Target, a thioesterase from Pseudomonadota: MAGLRIYETAILPEWIDYNGHLRDAYYTLIVSLASDALMDRLHLDAAYRKRTSCTLYTVEMHIHYLDEVKATDTALVGVRIVGADHKRIHAAFEILRAGHTGAAAVAEVMLLHVRQQGETAASVPFPPEVQAAIAQLEAETAGLSAAGPPSRRLELSSAPRSS

Starting minibinder: VDKKRKYDRTYSFVFRFPDDDFDFEDKKGGKPIEFRVYFDKRDKDLSKEEPKVFAEFAKAMLKRQKFPKFGPPIRAVFEEGSFYKFKS

The two are predicted to dock like this:
Amino acid sequence: MAGLRIYETAILPEWIDYNGHLRDAYYTLIVSLASDALMDRLHLDAAYRKRTSCTLYTVEMHIHYLDEVKATDTALVGVRIVGADHKRIHAAFEILRAGHTGAAAVAEVMLLHVRQQGETAASVPFPPEVQAAIAQLEAETAGLSAAGPPSRRLELSSAPRSS
Amino acid sequence: VDKKRKYDRTYSFVFRFPDDDFDFEDKKGGKPIEFRVYFDKRDKDLSKEEPKVFAEFAKAMLKRQKFPKFGPPIRAVFEEGSFYKFKS
């Protein structure tokens, strides 16, 4: 398993087209659900979100489709933290199928920390305890390789607002 | 039907906010938030084959993000593009 196993799901019937294959958009849903599991691991869970009004938004995703996923498959999702800054996480996910070799898809996402209060929302820095959890998970997943082609990367922009 | 191309595809999904740092502080007269889907130009008629599914996904992603009730409007845009240029 390249990456830390973070999420597992059966393939739901509503995700399948009439020829028995997972529809393209539902690979991205599986990545999104795995991002929720990542948030729980990083202490960005429901209690945190209720207490702080903060969450992670997926603001960019690149997904590479490598193989089919069938109704009888179990999806296994691994994650690696590629990098992070004071308010963003660059994560790499892979979708595996139990009992199969190779990934069915690989995805990279940019996650942004956002506070929503009343009728406003803005990106905000991670609190120290979350920064520590991100750094720890980044270290734990360091050197794990993503399955699939290496031809495309997200990057953390160093210049968006640079205070 | 060329099945080889079906499983060698890359899609990029980007929320384009009026401010690159994703701030909603100005709610009046702001530009829309765009959910952009970029696909490899080698893909056949992507806009014909999956637009409703990607629109449903865009709606689900927006709902999960719980955007403010009075934020700028959001629209989905499907474009052919080069994935290497997302890095800049």
């Amino acid at each position: 398993m390249a990456g830390l196993r973070i999420y597992e799901t059966a393939i739901l019937p509503e995700w399948i087209d009439y020829n028995g294959h997972l529809r393209d958009a539902y690979y991205t849903l599986i990545v999104s659900l795995a991002s929720d599991a990542l948030m729980d691991r990083l202490h960005l869970d429901a209690a945190y979100r209720k207490r702080t009004s903060c969450t992670l938004y997926t603001v960019e995703m690149h997904i590479h489709y490598l193989d089919e996923v069938k109704a009888t498959d179990t999806a296994l999702v691994g994650v690696r933290i590629v990098g992070a800054d004071h308010k963003r996480i660059h994560a790499a996910f892979e979708i595996l199928r139990a009992g199969h070799t190779g990934a069915a898809a690989v995805a990279e996402v940019m996650l942004l920390h956002v506070r929503q209060q009343g009728e406003t929302a803005a990106s905000v820095p991670f609190p120290p305890e979350v920064q520590a959890a991100i750094a720890q998970l980044e270290a734990e997943t360091a050197g794990l390789s993503a399955a699939g082609p290496p031809s495309r990367r997200l990057e953390l922009s160093s210049a968006p607002r640079s205070s | 039907v060329d099945k080889k191309r079906k499983y060698d595809r890359t899609y990029s999904f980007v929320f384009r906010f009026p401010d690159d740092d994703f701030d909603f502080e100005d709610k009046k007269g702001g530009k829309p938030i765009e959910f952009r889907v970029y696909f490899d130009k080698r893909d056949k008629d992507l806009s014909k084959e999956e637009p409703k599914v990607f629109a449903e996904f865009a709606k689900a992603m927006l709902k999960r993000q719980k955007f403010p009730k009075f934020g700028p409007p959001i629209r989905a845009v499907f474009e052919e593009g080069s994935f290497y240029k997302f890095k800049s």

None of these binders was made or assayed, so every structure and binding effect is a prediction.

## Variant 1

F15Q/F70R gave a poorer predicted binder than the starting design, which remained the running best. Binder Phe15, in the first strand, had paired backbones with target Val59 and rested against it, while binder Phe70 had touched target Glu119. The variant could not be placed reliably. Polar glutamine may be a poor partner for valine, but its effect could not be separated from the arginine's.

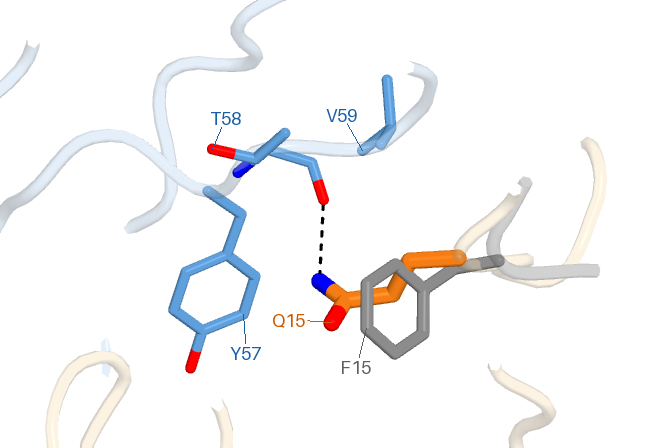
F15Q beside target Tyr57, Thr58 and Val59, with the old side chain in gray, the new one in orange and target residues in blue. The close-ups each come from a single predicted structure, whose polar contacts are dashed; a bond that most other predictions lack is treated as absent in the text.

## Variant 2

With Y7L/F13L/F24Y/F70N, the modelled interface improved, and this became the running best. Binder Leu7 kept the tyrosine's contacts with target Leu66, Asp67 and Glu68, adding packing against Tyr65 and a backbone hydrogen bond to Leu66. Binder Asn70 hydrogen-bonded to target Glu119, which a phenylalanine side chain cannot do.

Binder Leu13 kept its contact with target Thr28 and its backbone pairing with target Met61, but lost the ring's packing against Met61 and Ile63. Binder Tyr24 held target Ala121 as before. Elsewhere, binder Glu56 gained a salt bridge to target Arg23. The new polar contacts plausibly helped, though no mutation was isolated.

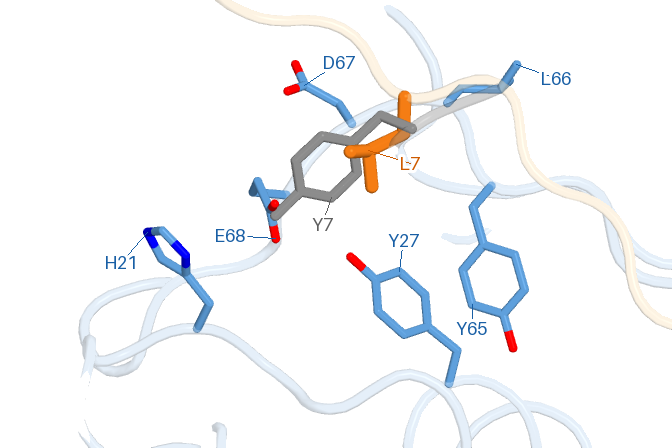
Y7L beside target Tyr65, Leu66, Asp67 and Glu68.

## Variant 3

R9H/F15H made the modelled interface deteriorate sharply and was dropped. Binder Arg9 had formed a salt bridge with target Asp24 and paired with Tyr65, while binder Phe15 had covered target Val59. No dependable binding arrangement emerged. Histidine is shorter than arginine, mostly uncharged and more polar than phenylalanine, so both ends of the strand may have suffered.

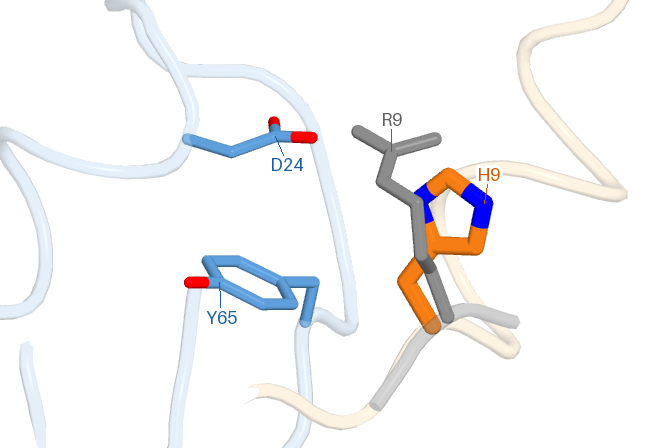
R9H beside target Asp24 and Tyr65.

## Variant 4

L7Y/Y24F/F67Y/F86L was a poorer predicted binder, leaving the running best unchanged. Binder Tyr7 hydrogen-bonded to target Glu68 but lost the backbone bond to Leu66, and binder Phe24 lost its backbone bond to target Ala121. Binder Tyr67 only grazed target Tyr57, where phenylalanine had packed, and binder Leu86 gave up the contacts with target His62 and Glu108. The binder also shifted, suggesting that several small losses had loosened its fit.

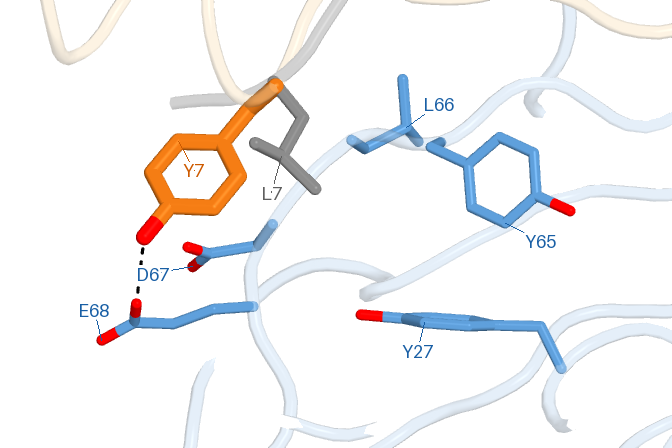
L7Y with target Tyr27 and Tyr65 through Glu68.

## Variant 5

The pair L13Q/F67Y produced a much poorer predicted binder and was not kept. Binder Leu13 had lain against target Thr28, and binder Phe67 against target Tyr57; the new contacts could not be determined. Glutamine may have put a polar amide where the paired strands meet a target helix, a spot that would offer few hydrogen-bond partners if buried. F67Y could also have contributed.

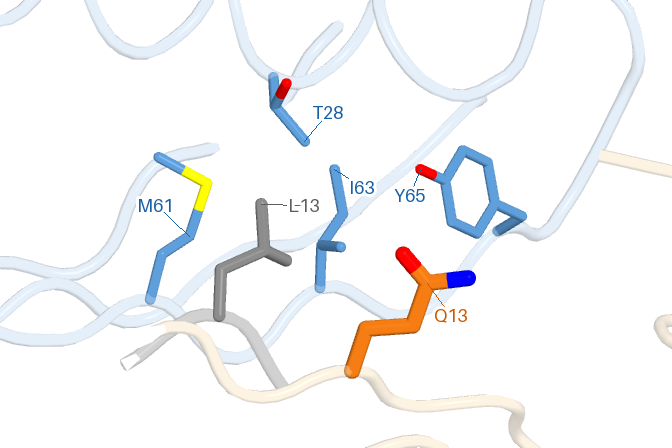
L13Q, with the variant laid onto the earlier design's pose, near target Thr28, Met61, Ile63 and Tyr65.

## Variant 6

After L7Y/D8L, the modelled interface was essentially unchanged in quality, and variant 2 stayed the running best. Binder Tyr7 left the target's Tyr65 to Glu68 segment for His64. Binder Leu8 lost the aspartate's hydrogen bond to target His64, but kept the backbone bond to Tyr65 and packed along Tyr65, Leu66 and Asp67. The new leucine seemed to take over much of the old one's role.

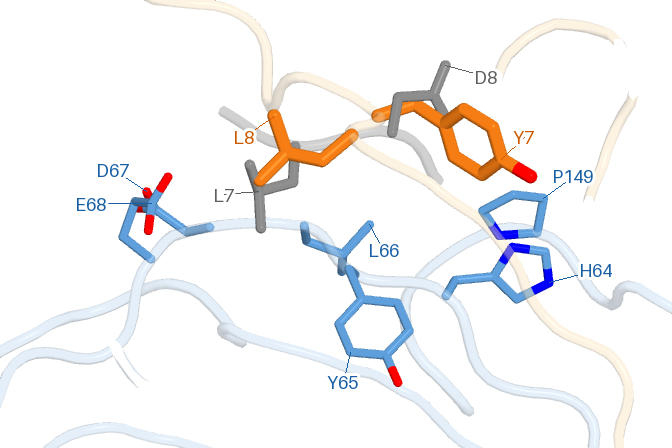
L7Y/D8L, with the old binder laid onto the new pose, beside target His64 through Glu68 and Pro149.

## Variant 7

D20S/Y24V/F67E/K69H led to a large deterioration of the modelled interface and was discarded. Binder Val24 and Glu67 lost the contacts their aromatic predecessors had made with target Ala121 and Tyr57, respectively, and the binder moved. Binder Asp20 had only brushed target Arg88, and the new His69 scarcely reached target Gly118. Removal of the rings therefore seemed the likelier cause.

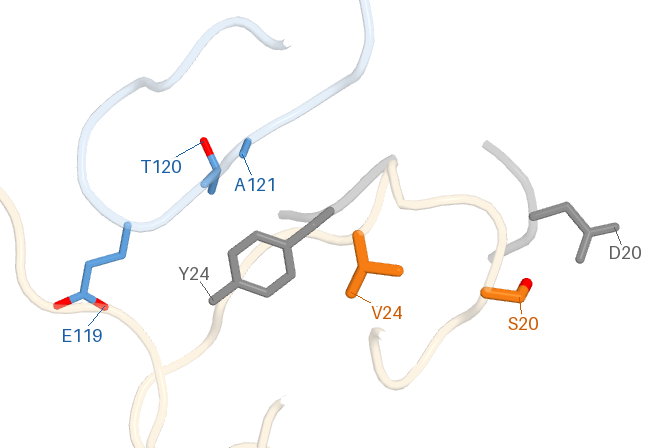
Y24V and D20S, shown with target Glu119, Thr120 and Ala121.

## Variant 8

L7M/L13W/R64K/F67I yielded a far poorer predicted binder, so the running best stood. Binder Leu7 had followed the target's Leu66 loop, while binder Leu13, Arg64 and Phe67 had met target Thr28, Asp36 and Tyr57, respectively. The new complex was too uncertain to interpret. Tryptophan might crowd the strand, and lysine, although still positive, might form the salt bridge to target Asp36 less readily than the longer arginine.

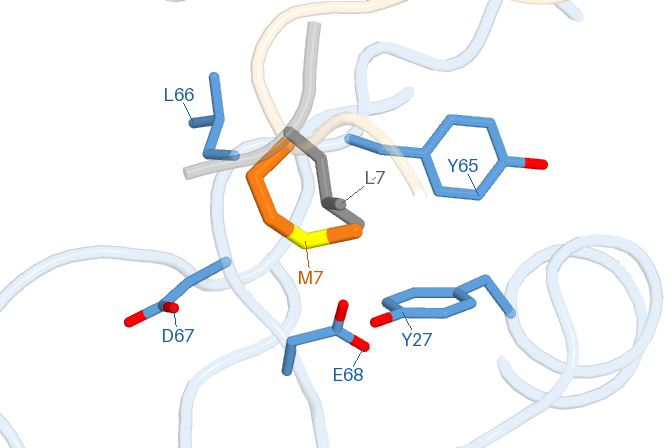
L7M near target Tyr27 and Tyr65 through Glu68.

## Variant 9

With S12D/F22L, the modelled interface deteriorated, and neither mutation was retained. Binder Asp12 preserved the serine's hydrogen bond and packing with target His62. Binder Leu22 still touched target Leu112, but lost the phenylalanine's contacts with Tyr57 and Val114 and its backbone bond to Ser123. The binder shifted, and its Glu56 parted from target Arg23. Leucine was probably too small to span this hydrophobic patch, although the added charge at binder position 12 could not be excluded.

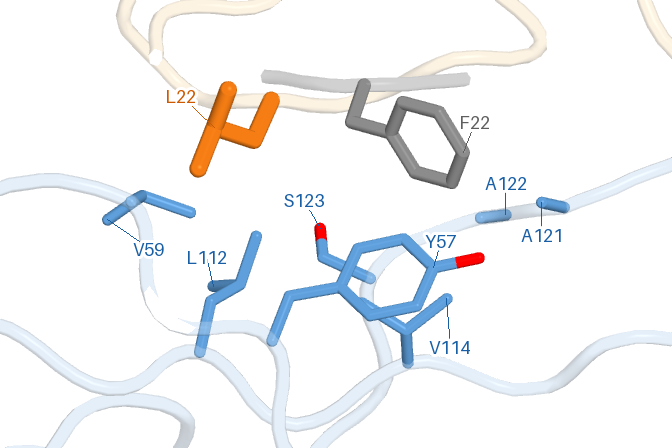
F22L among target Tyr57, Val59, Leu112, Val114 and Ser123.

## Variant 10

Y11R/Y24R/R64Y/K87I was a much poorer predicted binder and was set aside. Binder Tyr11 had hydrogen-bonded to target Asp24 and leaned on Tyr65, binder Tyr24 had held target Ala121, and binder Arg64 had bridged to target Asp36. Binder Lys87 had made no lasting contact. No trustworthy placement was found, but losing aromatic packing together with a complementary charge was a plausible explanation.

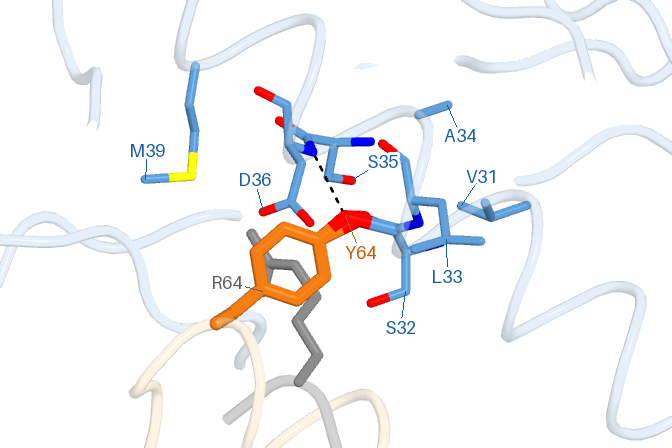
R64Y beside target Ser32, Leu33, Asp36 and neighbouring residues.

## Variant 11

On introducing L13A/M61V, the modelled interface deteriorated severely, and variant 2 was retained. Binder Leu13 had touched target Thr28, while the binder's helical Met61 had reached target Thr58 and the target's own Met61. The variant had no well-defined position on the target. Shortening both side chains may have left a gap where the binder's strand and helix meet the target.

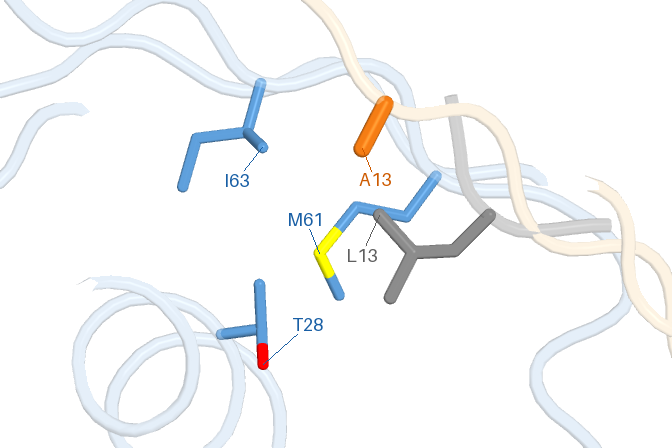
L13A, with the variant laid onto the earlier design's pose, near target Thr28, Met61 and Ile63.

## Variant 12

D8T/E25M/F67K/F86Y resulted in a far poorer predicted binder and went no further. Binder Asp8 had hydrogen-bonded to target His64, and binder Glu25 had only skimmed target Glu119 to Ala121. Binder Phe67 had packed against target Tyr57, and binder Phe86 against target His62 and Glu108. Trading the Phe67 ring for a charge may have hurt, but without a reliable complex the cause stayed unresolved.

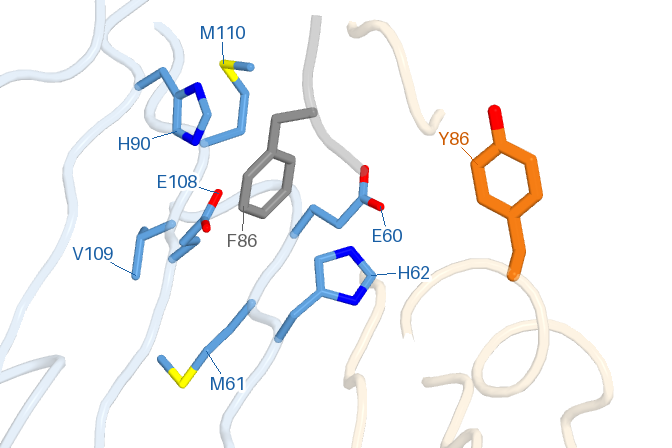
F86Y, with the variant laid onto the earlier design's pose, near target Glu60, His62, His90 and Glu108.

## Variant 13

F57I/F67Q caused the modelled interface to deteriorate, and the running best did not change. Binder Phe57 had spanned Asp24, Ala25 and Thr28 on a target helix, whereas Ile57 touched Ala25 and Tyr26. Binder Gln67 still met target Tyr57. The broad phenylalanine rings presumably covered these surfaces better, though either mutation could have been responsible.

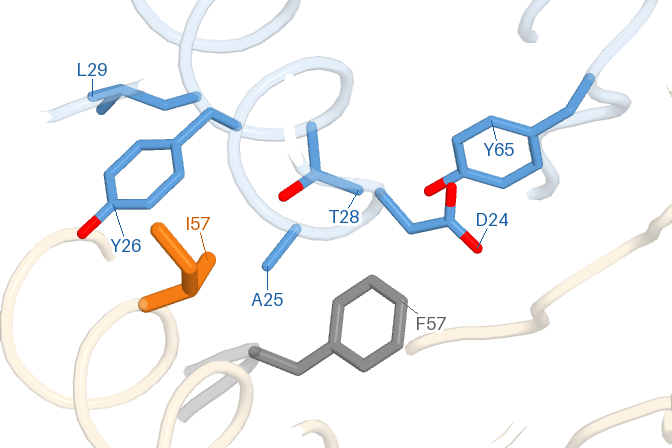
F57I beside target Asp24, Ala25, Tyr26, Thr28 and Leu29.

## Variant 14

F39Y/M61I gave a far better predicted binder and became the running best. Binder Ile61 packed against target Thr28, replacing the methionine's contacts with target Thr58 and Met61. Binder residue 39, in the second strand, made no persistent target contact before or after. Elsewhere, binder Asp8 gained a salt bridge to target Arg152, and binder Ser12 and Tyr38 met target Leu154.

The less flexible isoleucine may have seated the helix better, and tyrosine may have acted through the binder's fold. Neither was tried alone, and their own contacts did not explain the added grip near the target's C-terminus.

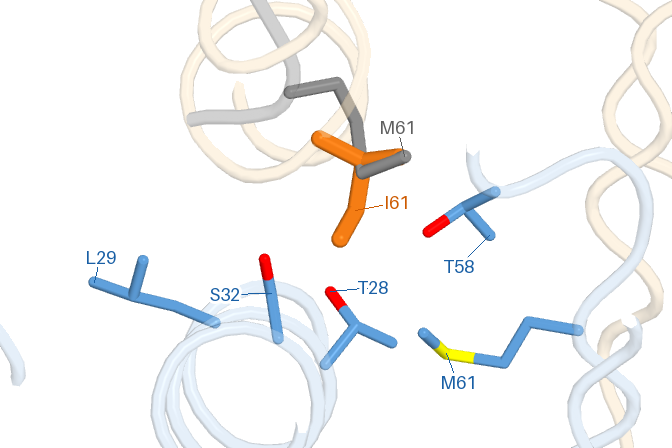
M61I among target Thr28, Leu29, Ser32, Thr58 and Met61.

## Variant 15

When F17G/N70Y/G81D/F86L was added, the modelled interface deteriorated greatly, so variant 14 was kept. Binder Gly17 lost the ring's packing against target Tyr57 and Val59, and binder Tyr70 lost the hydrogen bond to target Glu119. Binder Asp81 lost a faint contact with target Leu154. Binder Leu86 merely grazed target Arg152, whereas phenylalanine had packed against Arg153 and paired backbones with Ser151. The binder shifted, probably because several separate anchors were removed together.

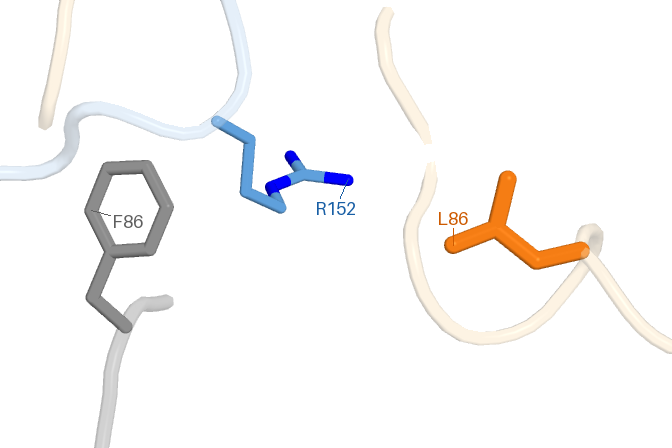
F86L, with the old binder laid onto the new pose, beside target Arg152.

## Final design

Variant 14 was the best overall and a far better predicted binder than the start, carrying Y7L/F13L/F24Y/F39Y/M61I/F70N.

Final sequence: VDKKRKLDRTYSLVFRFPDDDFDYEDKKGGKPIEFRVYYDKRDKDLSKEEPKVFAEFAKAILKRQKFPKNGPPIRAVFEEGSFYKFKS

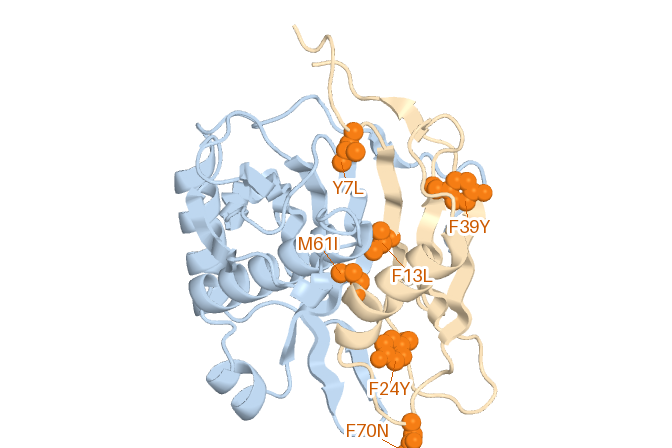
The whole final complex, with the target in pale blue, the binder in pale orange and side chains that differ from the start as orange spheres.

## What the predictions favored

The predictions favored a binder strand and its preceding loop pairing backbones with target Val59 through Leu66. Along this stretch, binder Leu7 covered the target's Leu66 loop, binder Arg9 and Tyr11 offered a positive charge and a hydroxyl to target Asp24, and binder Phe15 covered target Val59. Binder position 13 accepted leucine or phenylalanine.

Against the target's helical face, the favored binder helix carried an aromatic Phe57 and a branched, hydrophobic Ile61 near target Thr28. Complementary charges flanked them: binder Glu56 for target Arg23, and binder Arg64 for target Asp36. In the binder's loops, Phe17, Phe22 and Phe67 covered the patch formed by target Tyr57, Val59 and Leu112. An aromatic at binder position 24 met target Ala121, and the amide of binder Asn70 met target Glu119. Binder Asp8, Asp40 and Asp43 engaged target Arg152, while binder Ser82 through Phe86 ran along target Ser151 to Glu155.

The predictions disfavored variants that shrank or replaced the interface rings, notably binder Phe67, apart from the retained F13L and F70N. They also disfavored those replacing binder Arg9 or Arg64, or making position 13 polar, tiny or very bulky. Because mutations always came in groups, these preferences at single positions remained inferences.